The target is a No apical meristem-associated C-terminal domain-containing protein from Kingdonia uniflora, possibly just one domain of it. The site is a helical surface where an isoleucine, a tryptophan and a methionine form a hydrophobic patch among charged and polar side chains.

Target sequence: MQANQEKERRRAEAIQHWQAKMDLEQVKEDRKIMEKDLSTLSGNQLQYYLQRQAEIMERLANRGRQVLE

Starting design, a 92-residue minibinder: EEEEEEEEEEEEEERAVAALLRAVDAAESEDDLDAVLKALQKFLRVFFGLSPSQAQSYVRRLRRIRNKRIIKKNLRDLVNHMQRLLRDERAN

Predicted starting complex, target first:
């Protein structure tokens, strides 16, 4: 009984750890996207980055609005 | 007999996580990664007891990164960690 509870606890902790790590990876990837020098891009690549930057800016704007309230 | 069922389950878990790791290492295309993510989702439900919505949310976090190389790297790190966790459980 106690061994199974400890196993379940450790597994839950691992899941939470990886969720936090993935959220951090998203922040790092968002920063790279926002810092990308678009002047070197054209065609589909440029459109991809423009779309990604717009999505990130919208997410950050929503988060800023929630903080002010 | 209970001991035999528990050892069989542990062997199945170890085999499943090893298969996941091999699939991550072999993945090259977006379709390969999608298959790995679906296999991970099932693994979490079957062996880690996550609800369908919990497992889906977990996998969605990985998909949201949208960078194939980063997704693959994080999948490898995650599955390696799961493998170590399962090995520690068997040792104790």
């Amino acid at each position: 009984m106690q061994a199974n509870q400890e196993k379940e606890r450790r597994r839950a902790e691992a899941i939470q750890h990886w969720q936090a790590k993935m959220d951090l990876e998203q922040v790092k990837e968002d920063r790279k996207i926002m810092e990308k020098d678009l002047s070197t891009l054209s065609g589909n690549q440029l459109q991809y980055y423009l779309q990604r930057q717009a999505e990130i800016m919208e997410r950050l704007a929503n988060r800023g609005r929630q903080v002010l309230e | 007999e209970e001991e035999e069922e528990e050892e069989e389950e542990e062997e199945e878990e170890e085999r499943a996580v090893a298969a996941l790791l091999r699939a991550v290492d072999a993945a090259e295309s977006e379709d390969d990664l999608d298959a790995v993510l679906k296999a991970l989702q099932k693994f979490l439900r079957v062996f880690f007891g996550l609800s369908p919505s919990q497992a889906q949310s977990y996998v969605r976090r990985l998909r949201r990164i949208r960078n194939k190389r980063i997704i693959k790297k994080n999948l490898r790190d995650l599955v390696n960690h799961m493998q170590r966790l399962l090995r520690d459980e068997r040792a104790n």

Every gain, loss and tie described here is a computational estimate, and the structures are likewise predicted rather than measured.

## Design 1

E13L, R64K and L78Y alter three parts of the starting binder. Glu13 in helix 1 forms a salt bridge with target Arg11, Arg64 in helix 3 rests against target Gln26, and Leu78 in helix 4 meets target Trp18. The design ranks far lower. It has no reliable placement on the target, so contacts cannot explain the drop.

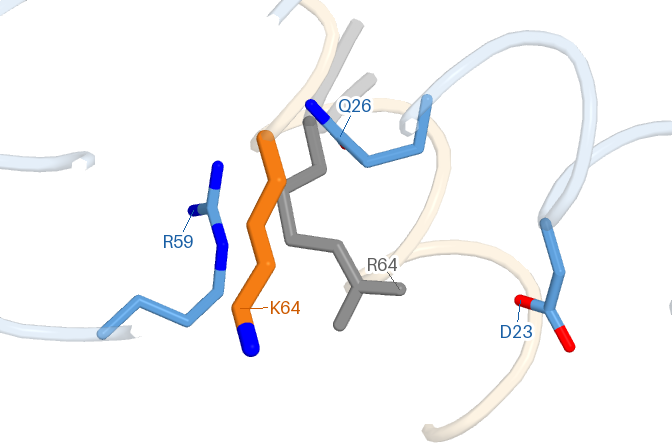
R64K near target Asp23, Gln26 and Arg59, with the old side chain gray, the new one orange and target residues blue. Each close-up shows one of several predicted models, with close polar atoms joined by dashes; the text goes by what most predictions agree on, which may be fewer bonds.

## Design 2

E13F replaces the same salt-bridging glutamate, alongside R61L and I70N. Binder Arg61 in helix 3 pairs with target Asp23 and lies against Gln19 and Met22, while Ile70 in helix 4 touches target Glu29. This combination ranks far below the start, with an uncertain binding mode. Giving up both charge pairs may contribute.

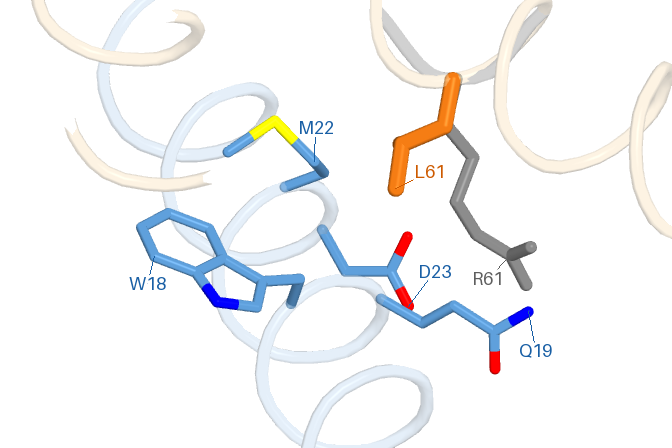
R61L, overlaid on the earlier pose, beside target Gln19, Met22 and Asp23.

## Design 3

R64Y, R66E and N67H cover the end of helix 3 and the following loop. Binder Arg64 touches target Gln26, and binder Asn67 hydrogen-bonds to target Glu29. Between them, Arg66 pairs with target Glu55 but sits against the like-charged target Arg52. The result ranks far lower, and no dependable complex emerges. Glutamate may simply trade repulsion from one of those neighbours for repulsion from the other.

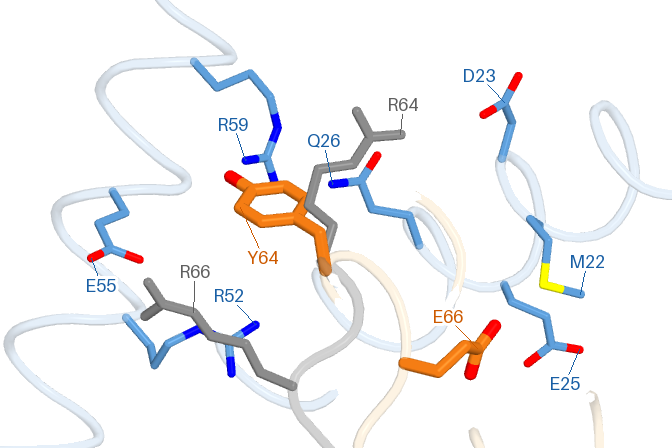
R64Y and R66E, overlaid on the earlier pose, near target Gln26, Arg52, Glu55 and Arg59.

## Design 4

The edits are L62M, R66H and E89W. Besides the loop arginine, they replace Leu62, which meets target Met22 from helix 3, and Glu89 in helix 4, which touches target Lys7 and pairs with target Arg11. The design ranks far lower, its placement too uncertain to show which edit is responsible.

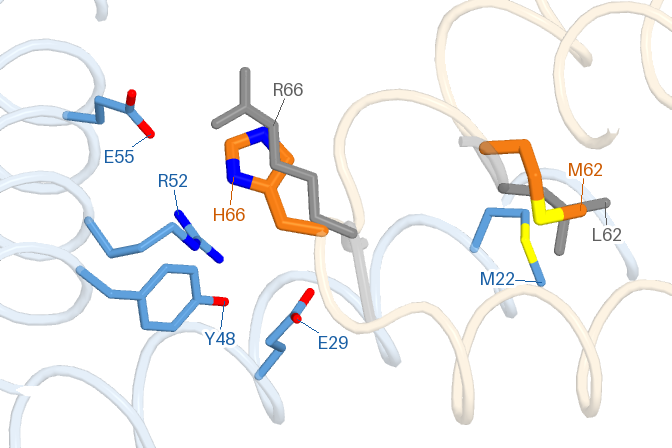
R66H and L62M with target Met22, Arg52 and Glu55.

## Design 5

F47Y, R61S and N74K come together. Binder Phe47 in helix 2 makes a backbone hydrogen bond to target Arg11, Arg61 pairs with target Asp23, and Asn74 in helix 4 contacts target Met22 and Glu25. Against the start, this ranks far lower. No trustworthy pose is available, though serine is probably too short to replace the arginine's contacts and lacks its charge.

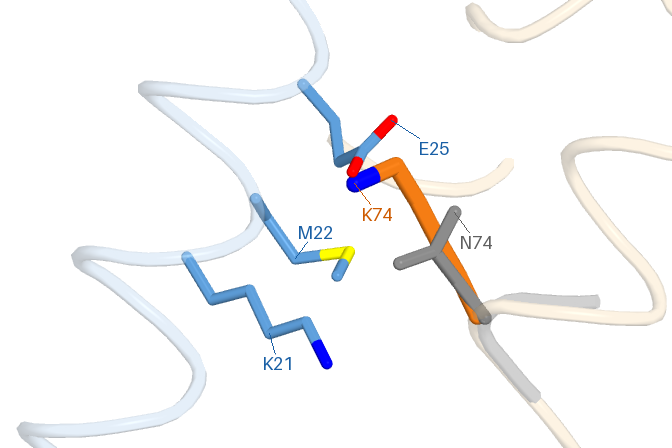
N74K, overlaid on the earlier pose, facing target Lys21, Met22 and Glu25.

## Design 6

E13A, R66W and D88E each alter a salt bridge: binder Glu13 with target Arg11, Arg66 with target Glu55, and Asp88 in helix 4 with target Arg10. The design ranks far lower and cannot be placed with confidence. Lost charge pairing is a possible cause, since only D88E keeps its charge.

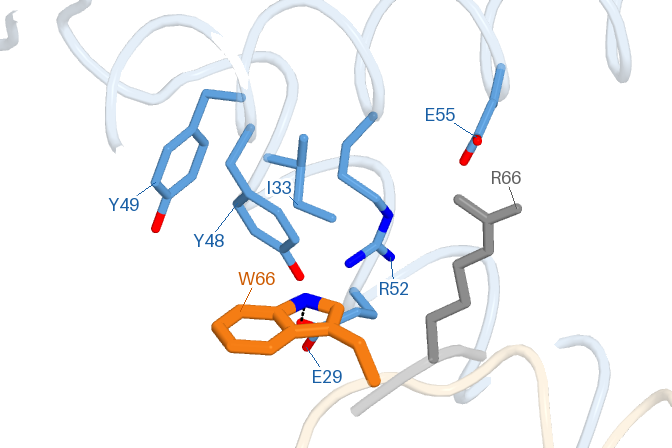
R66W among target Glu29, Tyr48, Arg52 and Glu55.

## Design 7

E13D shortens the binder's Glu13, a partner of target Arg11. F48Y adds a hydroxyl to Phe48 in helix 2, which lies against target Arg11 and Ile15, and L78F enlarges the leucine beside target Trp18. Together they rank lower.

Binder Phe78 reaches both Ile15 and Trp18 of the target, but Asp13 holds no steady contact, and binder Tyr48 exchanges its packing for a backbone hydrogen bond to target Arg11. Aspartate may be too short to sustain the salt bridge.

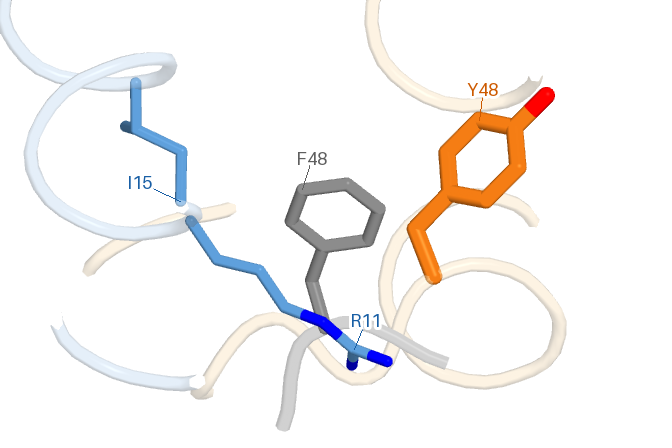
F48Y beside target Arg11 and Ile15.

## Design 8

F47L, N74R and L86M replace binder Phe47, backbone-bonded to target Arg11; Asn74, next to target Met22 and Glu25; and Leu86 in helix 4, which only grazes target Arg11. The variant ranks far lower, without a credible pose. One possibility is that a positive side chain at position 74, as in design 5, sits poorly near target Lys21.

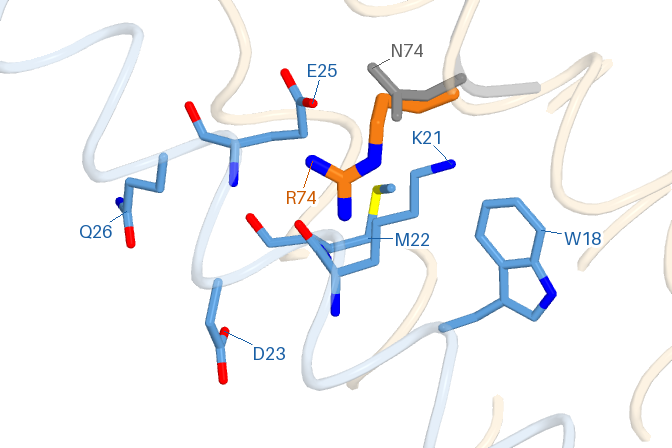
N74R, overlaid on the earlier pose, near target Trp18, Lys21, Met22 and Glu25.

## Design 9

R64I and L78M change the binder residues against target Gln26 and Trp18, respectively, while E89D shortens the helix 4 glutamate paired with target Arg11. This design ranks lower than the start.

Ile64 and Met78 keep those partners, and Ile64 adds a backbone hydrogen bond to target Arg52. Asp89 switches its salt bridge to target Arg10, and binder Glu13, Phe47 and Phe48 also lose interactions with target Arg11. Loosening around that arginine is a likely cost.

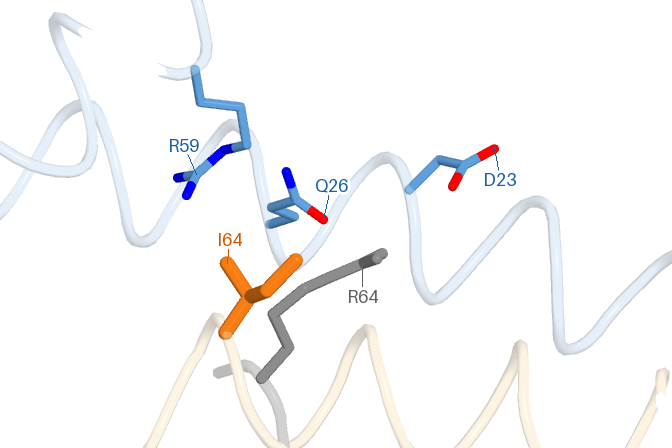
R64I with target Asp23, Gln26 and Arg59.

## Design 10

F48Y, L50V and Y58T all replace binder residues touching target Ile15. Leu50 lies in a loop, Phe48 also meets target Arg11, and Tyr58 in helix 3 extends to target Trp18 and Gln19. The design ranks about level with the start, which remains the best design so far.

Val50 keeps the contact with target Ile15, while Thr58 touches target Trp18 and hydrogen-bonds to Gln19. Binder Tyr48 makes a backbone hydrogen bond to target Arg11 as Phe47 loses its own. Gains and losses appear to balance.

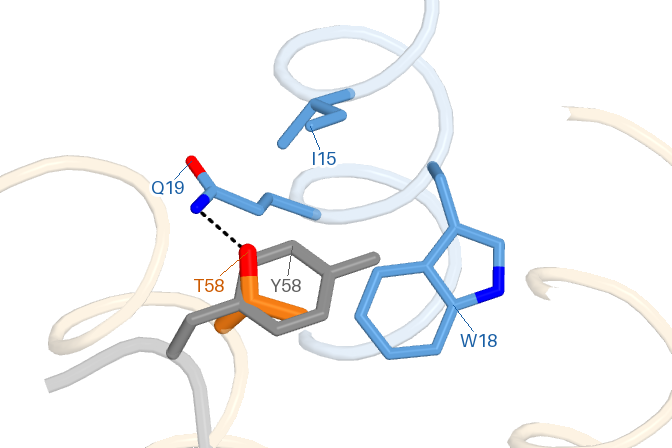
Y58T facing target Ile15, Trp18 and Gln19.

## Design 11

R66F replaces the loop arginine beside target Arg52 and Glu55. In helix 4, L85S shrinks a leucine lying along target Arg10 and Arg11, and E89Q neutralizes a salt-bridge partner of Arg11. The design ranks far lower. Its placement is unresolved, but removing both packing and charge near these arginines could be costly.

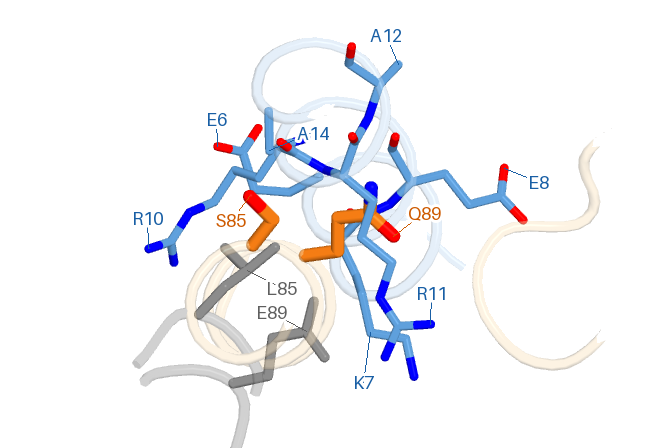
E89Q and L85S, overlaid on the earlier pose, near target Lys7, Arg10 and Arg11.

## Design 12

F48Y is combined with R66G and N74L. In the starting binder, Phe48 touches target Arg11 and Ile15, Arg66 sits by target Arg52 and Glu55, and Asn74 meets target Met22 and Glu25. The design ranks higher and becomes the best design so far, carrying all three edits forward.

Binder Tyr48 retains the old packing, Gly66 makes a backbone hydrogen bond to target Arg52, and Leu74 adds target Trp18 to its neighbours. Leucine plausibly suits the hydrophobic patch better than asparagine. Glycine gives up a salt bridge but removes a like-charge encounter and may let the loop settle closer. No single edit can be credited.

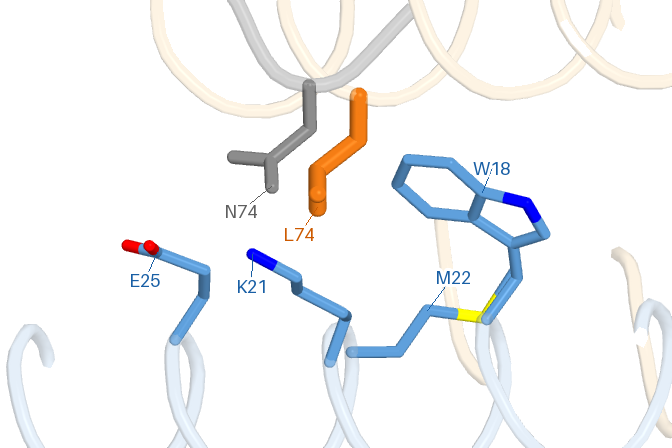
N74L beside target Trp18, Lys21, Met22 and Glu25.

## Design 13

L44I, I65F and L74F are made on design 12. Binder Leu44 in helix 2 only brushes target Ile15, and Leu74 covers target Trp18, Met22 and Glu25. Ile65 in helix 3 touches target Gln26 and Glu29, with backbone hydrogen bonds to target Gln26 and Arg52. The result ranks lower.

Ile44 has no lasting contact, Phe65 shifts toward target Met22 and Glu25, and Phe74 adds target Lys21. Binder Asn67 loses its hydrogen bond to target Glu29. The two rings may crowd the same stretch of surface.

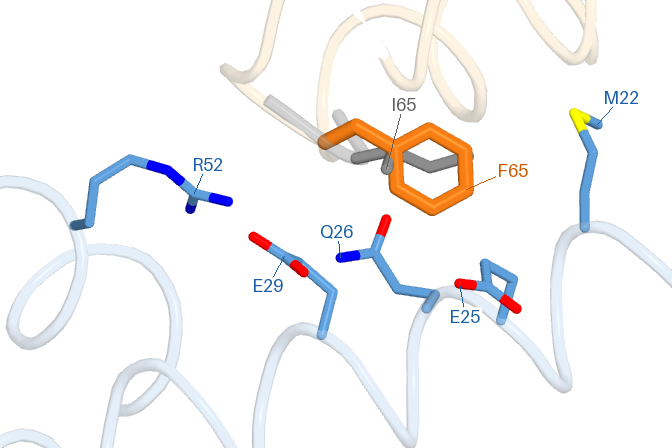
I65F among target Met22, Glu25, Gln26, Glu29 and Arg52.

## Design 14

Y48E puts an acid in place of the binder ring against target Arg11 and Ile15. I65N makes the residue beside target Gln26 and Glu29 polar, and L78M replaces the leucine on target Trp18. This ranks far below design 12.

The binder shifts: Glu48 now meets target Ala14 and Trp18, Asn65 scarcely reaches target Gln26, and Met78 keeps its partner. The salt bridge from binder Glu13 to target Arg11 disappears. Losing hydrophobic packing at two separate points probably lets the binder slide.

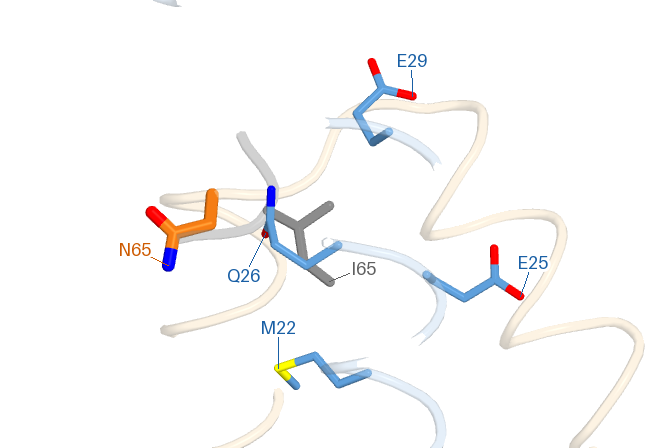
I65N with target Met22, Glu25, Gln26 and Glu29.

## Design 15

R64F, I65S and G66W change consecutive binder residues whose backbone hydrogen bonds reach target Gln26, Arg52 or both. Arg64 also lies against the like-charged target Arg59. The design ranks far lower, and no convincing arrangement is predicted. Serine offers less packing surface than isoleucine, and tryptophan may prevent a loop shape that glycine allows.

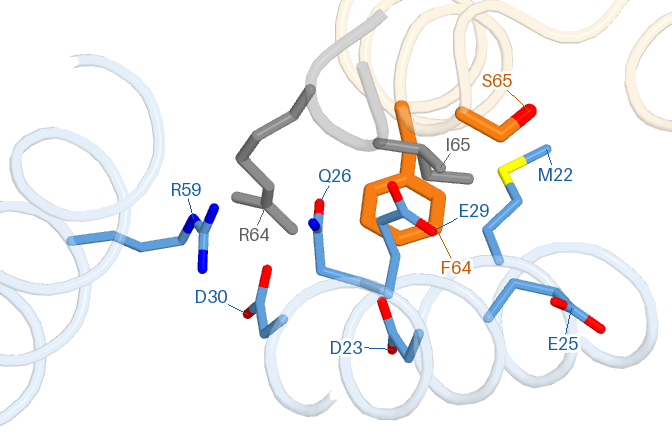
I65S and R64F, overlaid on the earlier pose, near target Gln26, Glu29 and Arg59.

## Design 16

The edits are Y48D, G66Y and H81L. Binder Tyr48 lies on target Arg11 and Ile15, and Gly66 bonds to target Arg52. His81 in helix 4 touches target Ala14 and hydrogen-bonds to Trp18. Compared with design 12, this ranks lower.

Tyr66 rests against target Arg52 and hydrogen-bonds to Glu55, but Asp48 has no stable partner and Leu81 keeps only target Ala14. As in design 14, an acid seems a poor substitute for the ring at binder position 48.

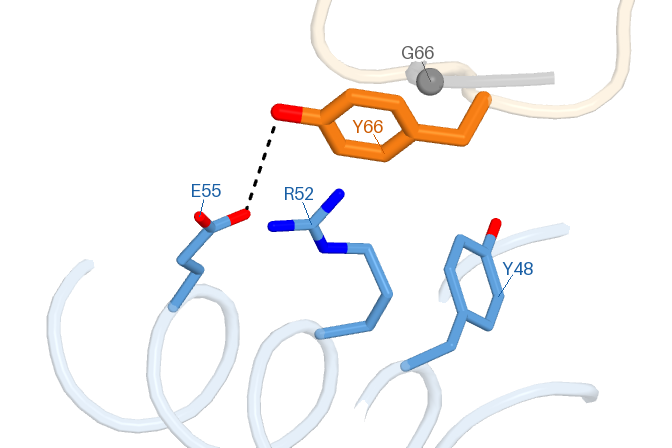
G66Y beside target Tyr48, Arg52 and Glu55.

## Design 17

F47V, R64Q and L78F replace binder Phe47, backbone-bonded to target Arg11; Arg64, backbone-bonded to target Gln26 and close to Arg59; and Leu78, against target Trp18. The design ranks higher than design 12, and these edits join the best design so far.

Val47 keeps the backbone bond and adds packing against target Arg11. Gln64 makes only glancing contacts, possibly relieving repulsion from target Arg59. Phe78 spans target Ile15 and Trp18, while binder Leu40 and Tyr58 also meet that tryptophan. Fuller coverage of the patch may help, although L78F also appears in the lower-ranking design 7, so its own contribution is uncertain.

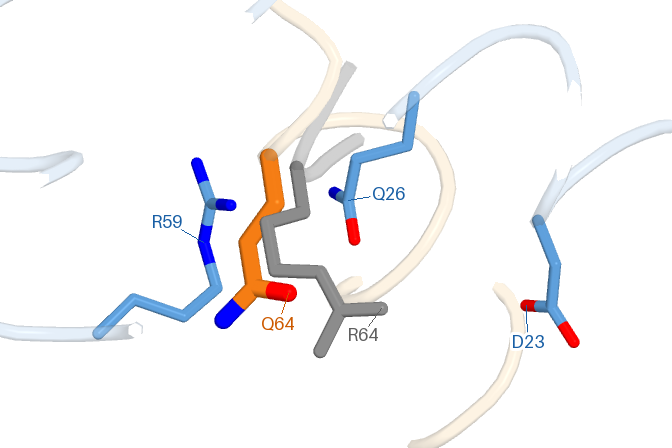
R64Q near target Asp23, Gln26 and Arg59.

## Design 18

E6S and E10S in helix 1 and D31K in a loop replace acidic binder residues that have no steady target contact. The design ranks about the same as design 17, and the edits are not kept. The new residues also lack steady contacts, which probably explains the tie, although binder Asp88 gains a salt bridge with target Arg10.

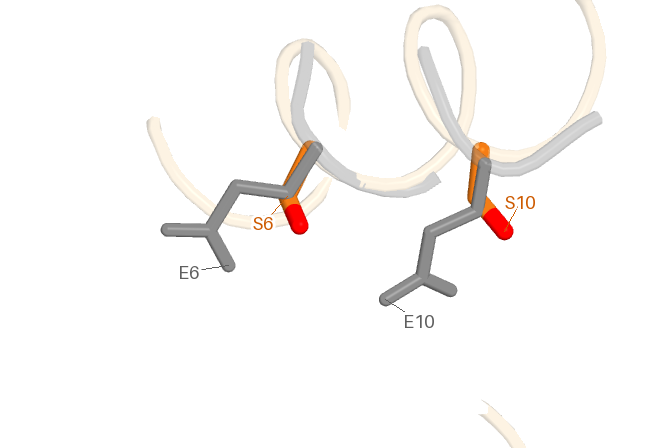
E6S and E10S, with no target residue close enough to be drawn.

## What the predictions favor

Design 17 is the best overall and ranks far higher than the start. It carries F47V, F48Y, R64Q, R66G, N74L and L78F.

Final sequence: EEEEEEEEEEEEEERAVAALLRAVDAAESEDDLDAVLKALQKFLRVVYGLSPSQAQSYVRRLRQIGNKRIIKKLLRDFVNHMQRLLRDERAN

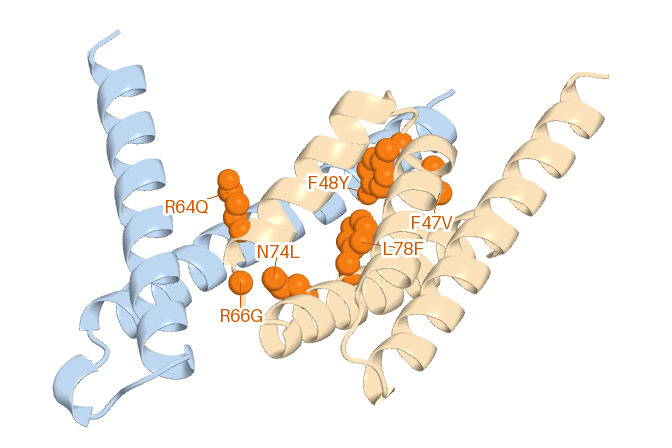
The whole final complex, with the target pale blue, the binder pale orange and side chains that differ from the start as orange spheres.

The predictions favor a hydrophobic cover over target Ile15, Trp18 and Met22, made of aromatic rings at binder positions 48, 58 and 78 and leucines at 40, 62, 74 and 75. Threonine at 58 is tolerated in one combination. Around this core they favor complementary charges: binder Glu13 and Glu89 with target Arg11, binder Arg61 with target Asp23, and binder Asp77 with target Lys21. Binder Val47 and Leu85 add nonpolar contact along target Arg11.

Near target Arg52 and Arg59, the preferred binder is uncharged, with glutamine at 64, isoleucine at 65 and glycine at 66, followed by Asn67 hydrogen-bonding to target Glu29.

Because the edits come in groups, the things to avoid are inferences. Lower-ranking designs shorten or neutralize the binder glutamates at 13 and 89, remove Arg61, or put an acid at 48, a positive charge at 74, a small polar residue at 65 or a bulky ring at 66.